# Designing a minibinder for a DUF6922 domain-containing protein

The target is a DUF6922 domain-containing protein from Bacteroidota.

Target sequence: MNTPKPHITDLSSHIFWDTDINSLDFESDAKLITHRVLEYGVLSDWQLIKKFYGLPKIKEIAVSLRTLDDVTLAFLCTIFHLQKTDFRCYRLRQSTGNSWTY

Starting binder: QNRKFLSRKERKRERRYRYKARILMAVSNKFPGDFELLRRVDELLKRDDWDSLKALVKGYGSPELLRAVEEVEYNIKKLEAQ

Modelled complex:
């Protein structure tokens, strides 16, 4: 069985509102693509990056991201069995004062 | 003038959609291959039936997923109160 390599246009176009989607490379832009899918993507986008990148790579990227919405952070803690303190974005909020706010 | 109102309404709709999508993503990851569960969750989200959704999720024994659903419910209700 051969799972086709995804094309960038298989992802929802709405998550790349500020970027020429044709300038993106699925492998070299993995951090940007993962960030957009986690924050703005739909289920099919998630399934695609999960299949192509794998959960370990997504986890590595996710914990390194500088900003994540509180709802997205809760979702990531759920799927990866992590605490908020495992995430760079959460620790950055702590270092800038009362970052427990939304 | 009306452009600002429409832009705010459009942002609220996009945010609701985005928040609900995260629940679907979490369910799909936590229970891979359980397409019936995913369908039921999607239907309950579309109807804003938070009580049934929480009961369904609670039956699957994931306190993290229940907490995520409660976070989304809170944020959507807060958004709709604006």
């Amino acid at each position: 069985m051969n799972t086709p390599k995804p094309h960038i246009t298989d992802l929802s176009s709405h998550i790349f509102w500020d970027t020429d989607i044709n300038s993106l490379d699925f492998e070299s832009d993995a951090k940007l693509i993962t960030h957009r899918v986690l924050e703005y993507g739909v289920l099919s986008d998630w399934q695609l990056i999960k299949k192509f990148y794998g959960l370990p790579k997504i986890k590595e990227i996710a914990v390194s991201l500088r900003t994540l919405d509180d709802v997205t952070l809760a979702f990531l803690c759920t799927i990866f069995h992590l605490q908020k303190t495992d995430f760079r974005c959460y620790r950055l909020r702590q270092s800038t004062g009362n970052s427990w706010t939304y | 003038q009306n452009r600002k109102f429409l832009s705010r309404k459009e942002r609220k709709r996009e945010r609701r959609y985005r928040y609900k999508a995260r629940i679907l993503m979490a369910v799909s990851n936590k229970f891979p291959g359980d397409f019936e569960l995913l369908r039921r969750v999607d239907e309950l989200l579309k109807r804003d039936d938070w009580d049934s959704l929480k009961a369904l999720v609670k039956g699957y024994g994931s306190p993290e997923l229940l907490r995520a659903v409660e976070e989304v419910e809170y944020n959507i209700k807060k958004l709709e109160a604006q």

Every structure and effect described here is computed rather than measured.

## Binder helices 4 and 1

Step 1 makes the binder edit Val72→Ser, which is predicted to undermine the interaction. Both side chains, on helix 4, only graze target Val71, while binder Met25 gains a contact with target Val42. These contacts do not explain the loss. The starting design remains the parent, the best design so far, on which the next edit is made.

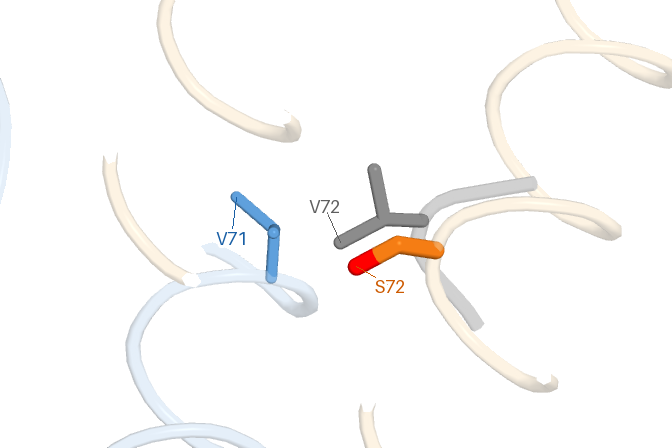
Val72→Ser beside target Val71, with the old side chain in gray, the new one in orange and target residues in blue. Here and below, any dashes link polar atoms that lie close in one sampled model; the text goes by what most predictions agree on, which may be fewer bonds.

In step 2, Met25→Gln gives a much weaker predicted binder and is dropped. Methionine, on helix 1, rests against target Leu43, Trp46 and Phe75; with glutamine, the complex cannot be modelled reliably. The side chains are similar in length, so the likely problem is a polar amide on a hydrophobic patch.

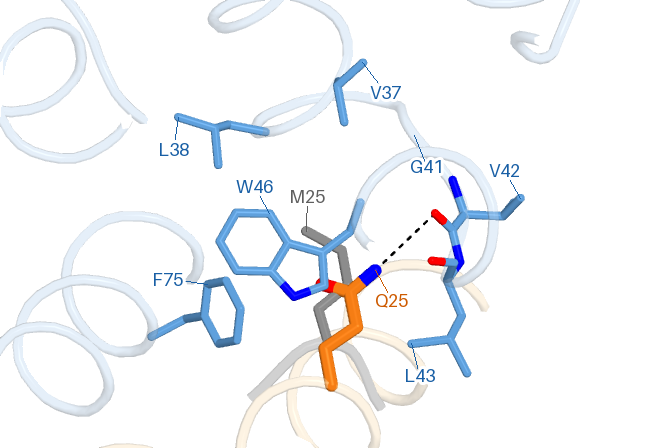
Met25→Gln with target Leu43, Trp46, Phe75 and their neighbors.

Step 3 tries Met25→Ser, and the binder plausibly binds worse, according to the prediction. Again no reliable bound arrangement emerges. Serine is polar and presumably too short to cover the patch, so methionine stays.

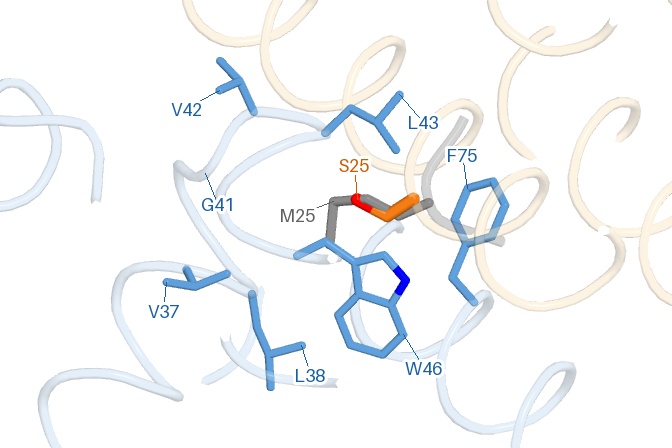
Met25→Ser with target Leu43, Trp46, Phe75 and their neighbors.

## The surroundings of target Leu43 and Glu39

Step 4 is Ser28→Asp, and the bottom line is improved predicted binding. Serine, on helix 1, hardly reaches target Leu43, Gln47 and Lys50. Aspartate lies against Leu43 and Gln47, hydrogen-bonds to Gln47 and forms a salt bridge with Lys50, while binder Met25 adds contact with target Val42. The carboxylate appears to complement this polar rim, and the variant becomes the parent.

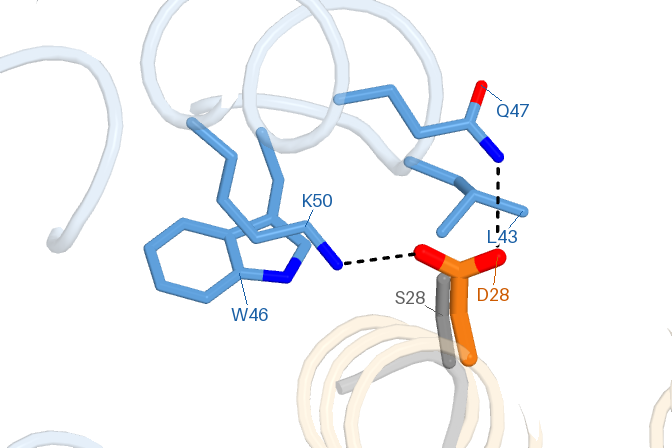
Ser28→Asp with target Leu43, Trp46, Gln47 and Lys50.

Step 5 pairs Arg3→His with Arg18→Lys on helix 1, and predicted affinity is compromised. Arg3 lies against target Trp17 and Tyr40, whereas histidine keeps no steady contact. Arg18 touches target Tyr40, hydrogen-bonds to the Glu39 backbone and forms a salt bridge with Asp69; lysine only brushes Glu39 and Tyr40. Binder Arg22 also loses its salt bridge to target Glu39. Arginine's broad guanidinium group may matter beyond its charge, but either edit could be responsible. Both are dropped.

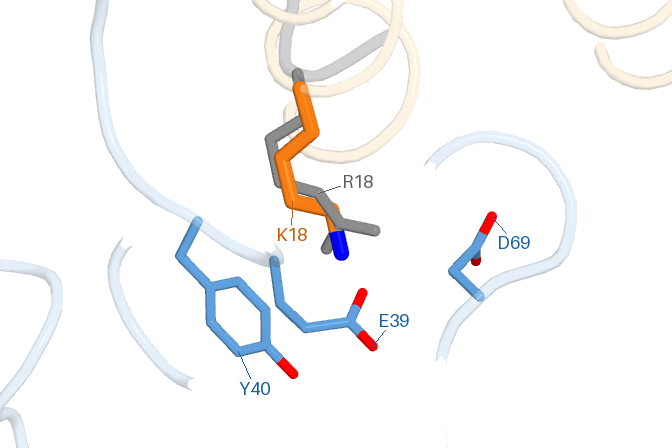
Arg18→Lys with target Glu39, Tyr40 and Asp69.

In step 6, Asp28→Gly undermines the modelled interaction. Glycine gives up the hydrogen bond to target Gln47, the salt bridge to Lys50 and the packing on Leu43, and it generally destabilizes helices. New contacts from binder Arg18 to target Glu39 and binder Tyr19 to target Asp69 apparently do not compensate. Aspartate stays.

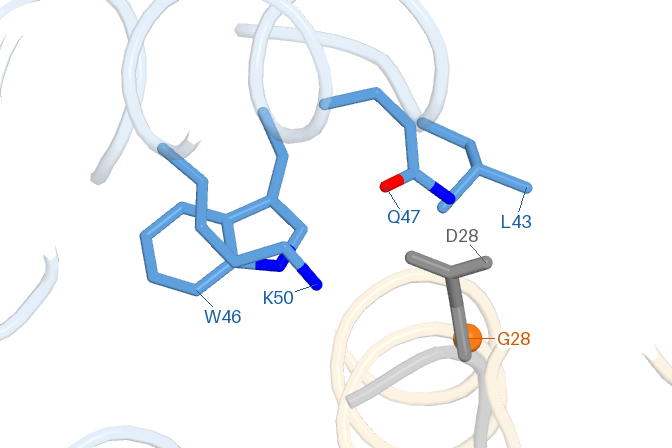
Asp28→Gly with target Leu43, Trp46, Gln47 and Lys50.

Step 7, Leu38→Arg on binder helix 2, yields a variant expected to bind about as well as the parent. Both residues lean on target Leu43, arginine perhaps using its aliphatic stem to stand in for leucine. The parent is kept.

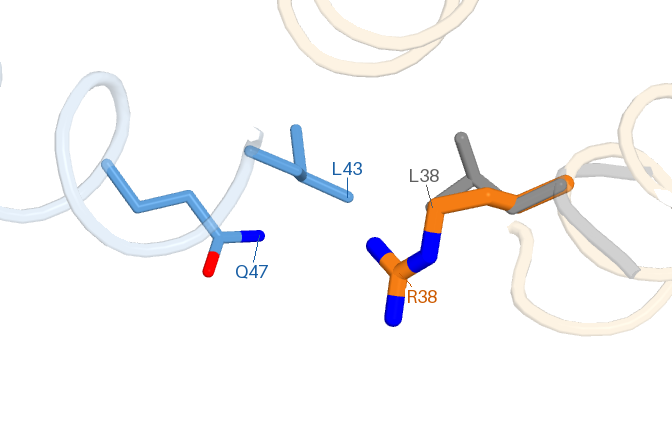
Binder Leu38→Arg with target Leu43 and Gln47.

## Helix 1 across target Trp46 and Phe75

With Met25→Phe in step 8, the predicted complex plausibly holds together better. Phenylalanine covers the same target residues as methionine does in the parent: Gly41, Val42, Leu43, Trp46 and Phe75. Its backbone adds a hydrogen bond to Trp46, and binder Arg18 gains a salt bridge with target Glu39. A broad, rigid ring probably fits this partly aromatic patch better than a flexible chain. This is the new parent.

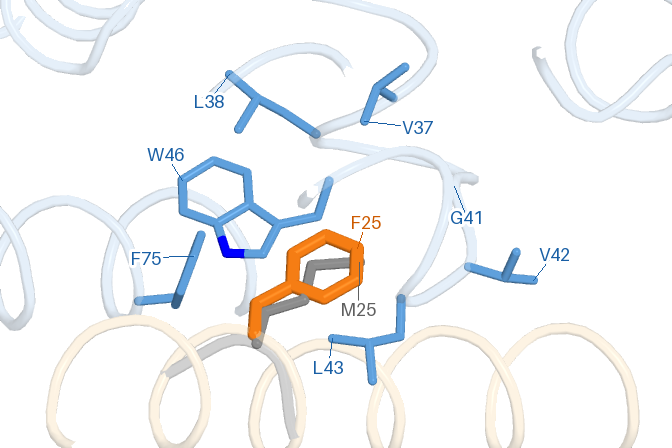
Met25→Phe with target Gly41, Val42, Leu43, Trp46 and Phe75.

Step 9, Asn29→Gln, leaves predicted binding essentially unaffected. Asparagine only skims target Trp46, Lys50, Leu55 and Ile79. The longer glutamine hydrogen-bonds to Lys50 and settles against Leu55 and Ile79, while binder Tyr17 loses contact with target Val42. Added contacts need not add up to a gain, and the edit is not kept.

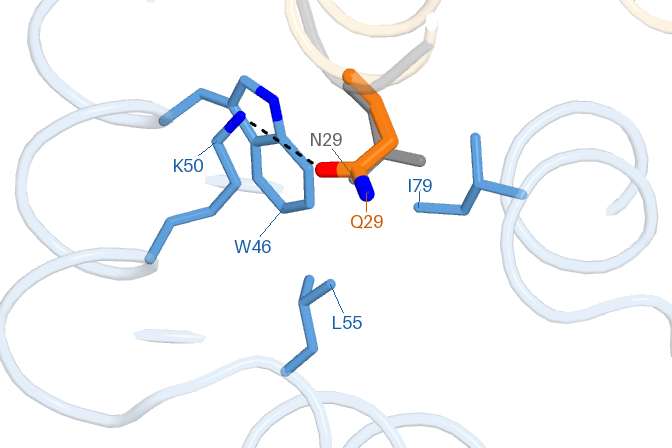
Asn29→Gln with target Trp46, Lys50, Leu55 and Ile79.

Step 10 combines Tyr19→Lys and Phe25→Ser, and predicted affinity is severely compromised. In the parent, Tyr19 rests on target Val71 and Phe25 covers the hydrophobic patch; the variant has no dependable placement on the target. Serine at 25 is already harmful alone in step 3, so it probably contributes, while the lysine's share is unknown. Neither is kept.

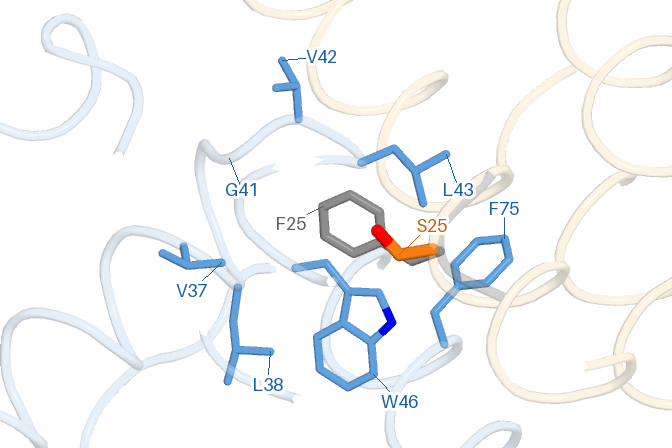
Phe25→Ser with target Leu43, Trp46, Phe75 and their neighbors.

## The target surface from Asp69 to His81

Step 11 introduces Tyr19→Trp and Glu64→Lys, which together weaken the computed interaction. Tryptophan keeps tyrosine's contact with target Val71 and adds packing and a hydrogen bond with Asp69. On helix 4, glutamate scarcely meets target Thr78 and His81, whereas lysine touches and hydrogen-bonds to His81. Binder Arg18 gains a salt bridge to target Asp69, and binder Arg22 trades its hydrogen bond to target Thr72 for one to the Gly41 backbone. The contacts offer no clear reason for the decline, and the pair is dropped.

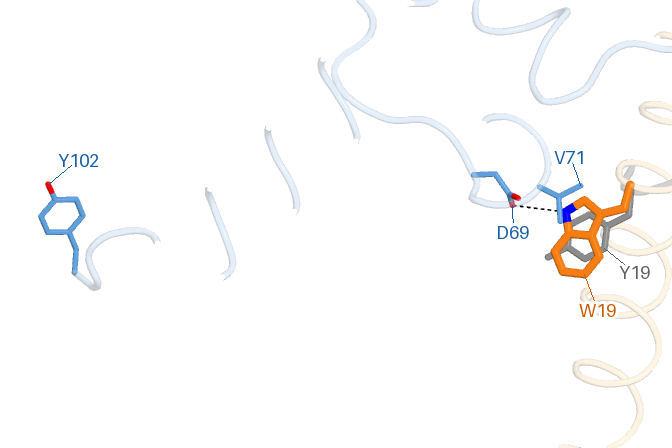
Tyr19→Trp with target Asp69, Val71 and Tyr102.

In step 12, Ala68→Phe and Glu71→Asp on binder helix 4 give a much stronger predicted binder. Alanine hardly reaches target Thr78, while phenylalanine spreads over target Val71, Ala74, Phe75 and Thr78. Shortening binder residue 71 loosens its contact with target Ala74. Elsewhere, binder Arg22 gains contact with target Val71, and binder Asp28 loses contact with target Trp46. Covering this largely nonpolar helix face is a likely benefit, although the step cannot separate the edits. Both enter the parent.

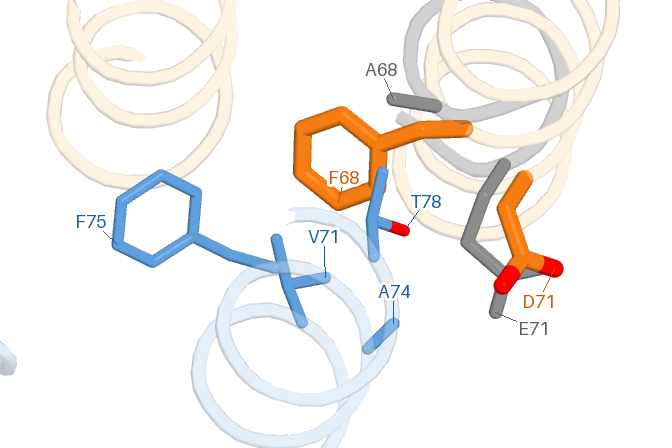
Binder Ala68→Phe and Glu71→Asp with target Val71, Ala74, Phe75 and Thr78.

With Arg15→Lys in step 13, the modelled binding is plausibly the same. Either side chain, on helix 1, sits only at the edge of target Asp69, and the positive charge is conserved, so there seems little to gain or lose. Arginine stays.

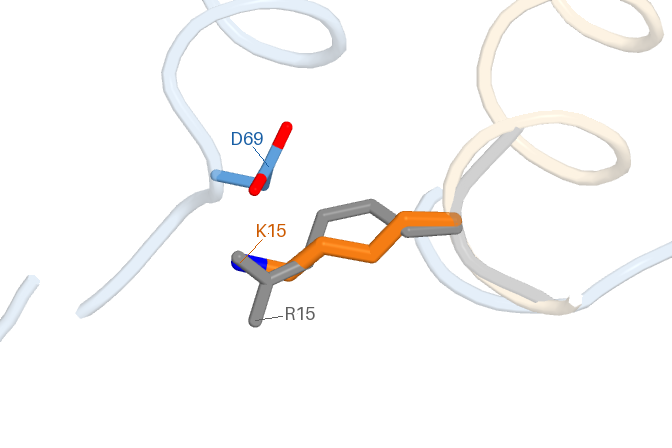
Arg15→Lys beside target Asp69.

Step 14 is Phe68→Asn, and it comes down to far poorer predicted binding. Asparagine retains target Thr78 but abandons Val71, Ala74 and Phe75, although binder Asp28 gains packing and a hydrogen bond with target Trp46. Since binder Asp71 is still present, this isolates the importance of the ring and suggests that it drives the gain in step 12. Phenylalanine stays.

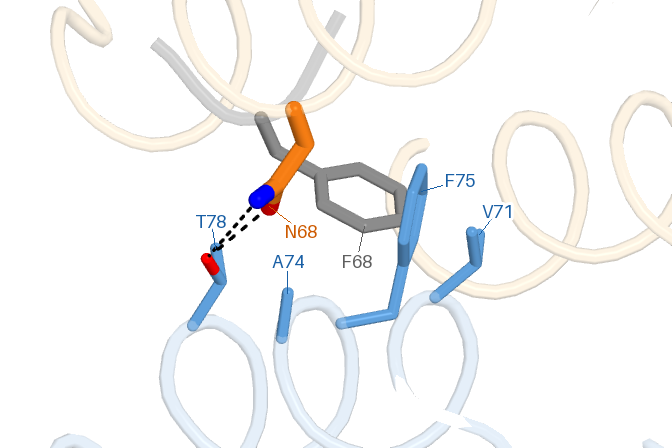
Phe68→Asn with target Val71, Ala74, Phe75 and Thr78.

Step 15 makes Ala26→Leu and Glu64→Trp, and predicted affinity falls. Leucine, on helix 1, extends alanine's contact with target Phe75 to Thr78. Tryptophan also lies on Thr78, giving up the hydrogen bond that glutamate makes to target His81 in this parent. Binder Phe68 loses its own contact with Thr78, which suggests crowding, though neither edit can be blamed alone. Both are dropped.

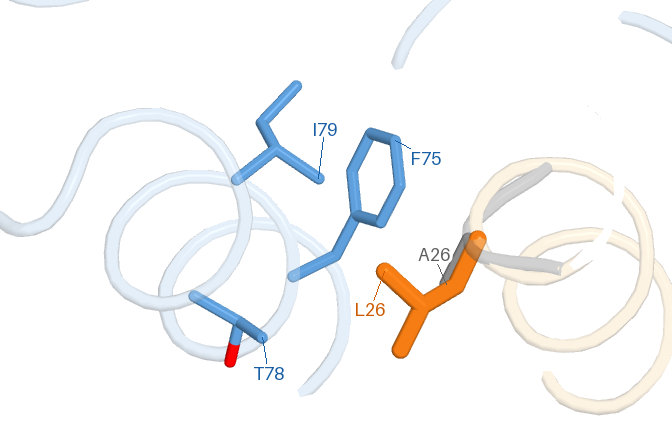
Ala26→Leu with target Phe75, Thr78 and Ile79.

## Helix 1 between target Gly41 and Lys50

Step 16, Ala21→Asn with Asn29→Gln, leaves the predicted interaction undisturbed. Alanine at 21 just grazes target Gly41, and asparagine is similarly marginal against Gly41 and Val42. Gln29 keeps the contact with target Ile79 and adds Leu55 and a hydrogen bond to Lys50, while binder Arg15 gains a salt bridge to target Asp69. Both positions seem tolerant of these amides, and the parent is unchanged.

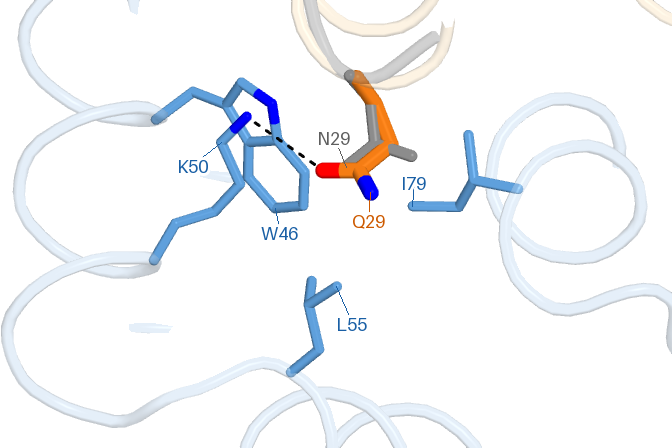
Asn29→Gln with target Trp46, Lys50, Leu55 and Ile79.

In step 17, Phe25→Tyr gives a binder computed to be about equally effective. Tyrosine preserves the ring's contacts, reaches target Val37 and hydrogen-bonds to the backbones of Val37 and Gly41. It also makes a backbone hydrogen bond to target Trp46, while binder Arg22 loses contact with target Phe75. The hydroxyl's bonds may only repay the cost of removing it from water. Phenylalanine is retained.

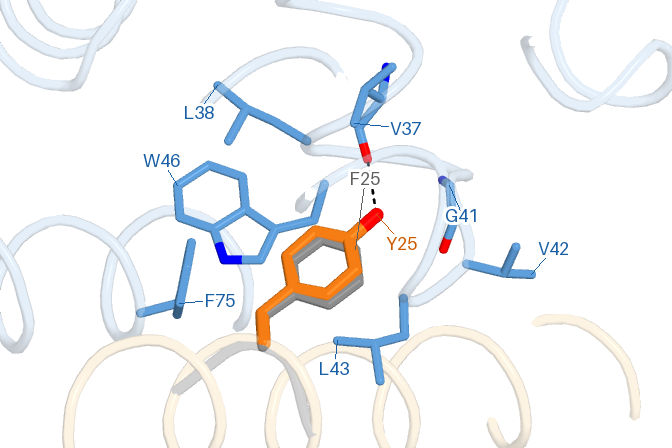
Phe25→Tyr with target Val37, Gly41, Leu43, Trp46 and Phe75.

Step 18 applies Asn29→Gln alone to the current parent, and the prediction is plausibly unchanged binding. Glutamine again adds target Leu55 and a hydrogen bond to Lys50 to asparagine's contact with Ile79. Ordering the longer side chain may offset these gains. Asparagine stays.

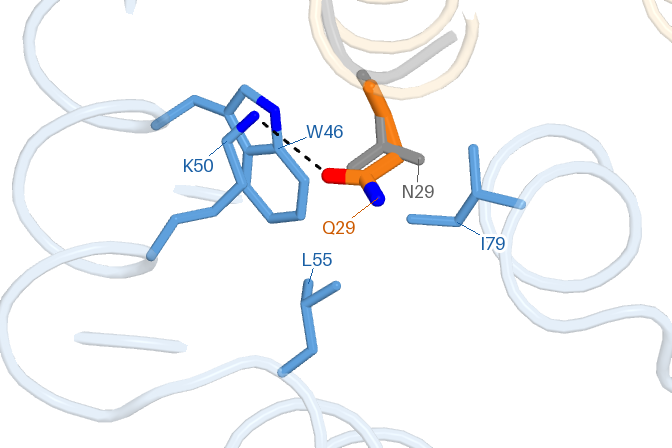
Asn29→Gln with target Trp46, Lys50, Leu55 and Ile79.

## The whole interface

The best design comes from step 12 and carries Met25→Phe, Ser28→Asp, Ala68→Phe and Glu71→Asp. Its interface is modelled with confidence, and it is predicted to bind far better than the starting design.

Final binder: QNRKFLSRKERKRERRYRYKARILFAVDNKFPGDFELLRRVDELLKRDDWDSLKALVKGYGSPELLRFVEDVEYNIKKLEAQ

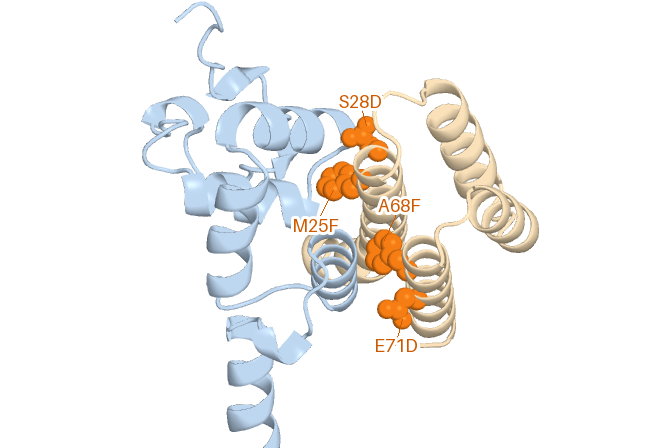
The final complex, with the target in pale blue, the binder in pale orange and side chains that differ from the start as orange spheres.

The predictions favor aromatic rings on either side of target Phe75. Binder position 25 needs a large hydrophobic side chain, preferably phenylalanine or tyrosine, over target Leu43, Trp46 and Phe75. Binder position 68 favors phenylalanine across target Val71, Ala74, Phe75 and Thr78. At the rim, binder Asp28 complements target Gln47 and Lys50. Binder Arg18 and Arg22 engage target Glu39 and seem worth keeping, although neither is edited alone. Binder positions 15, 29 and 38 tolerate the alternatives tried.

The predictions disfavor glutamine or serine at binder position 25, asparagine at 68, glycine at 28 and serine at 72. They also argue against replacing Arg3 and Arg18 together, and against the combined bulk of Leu26 and Trp64. Extra hydrogen bonds alone are a poor guide here: the largest predicted effects follow how well the target's hydrophobic surface is covered.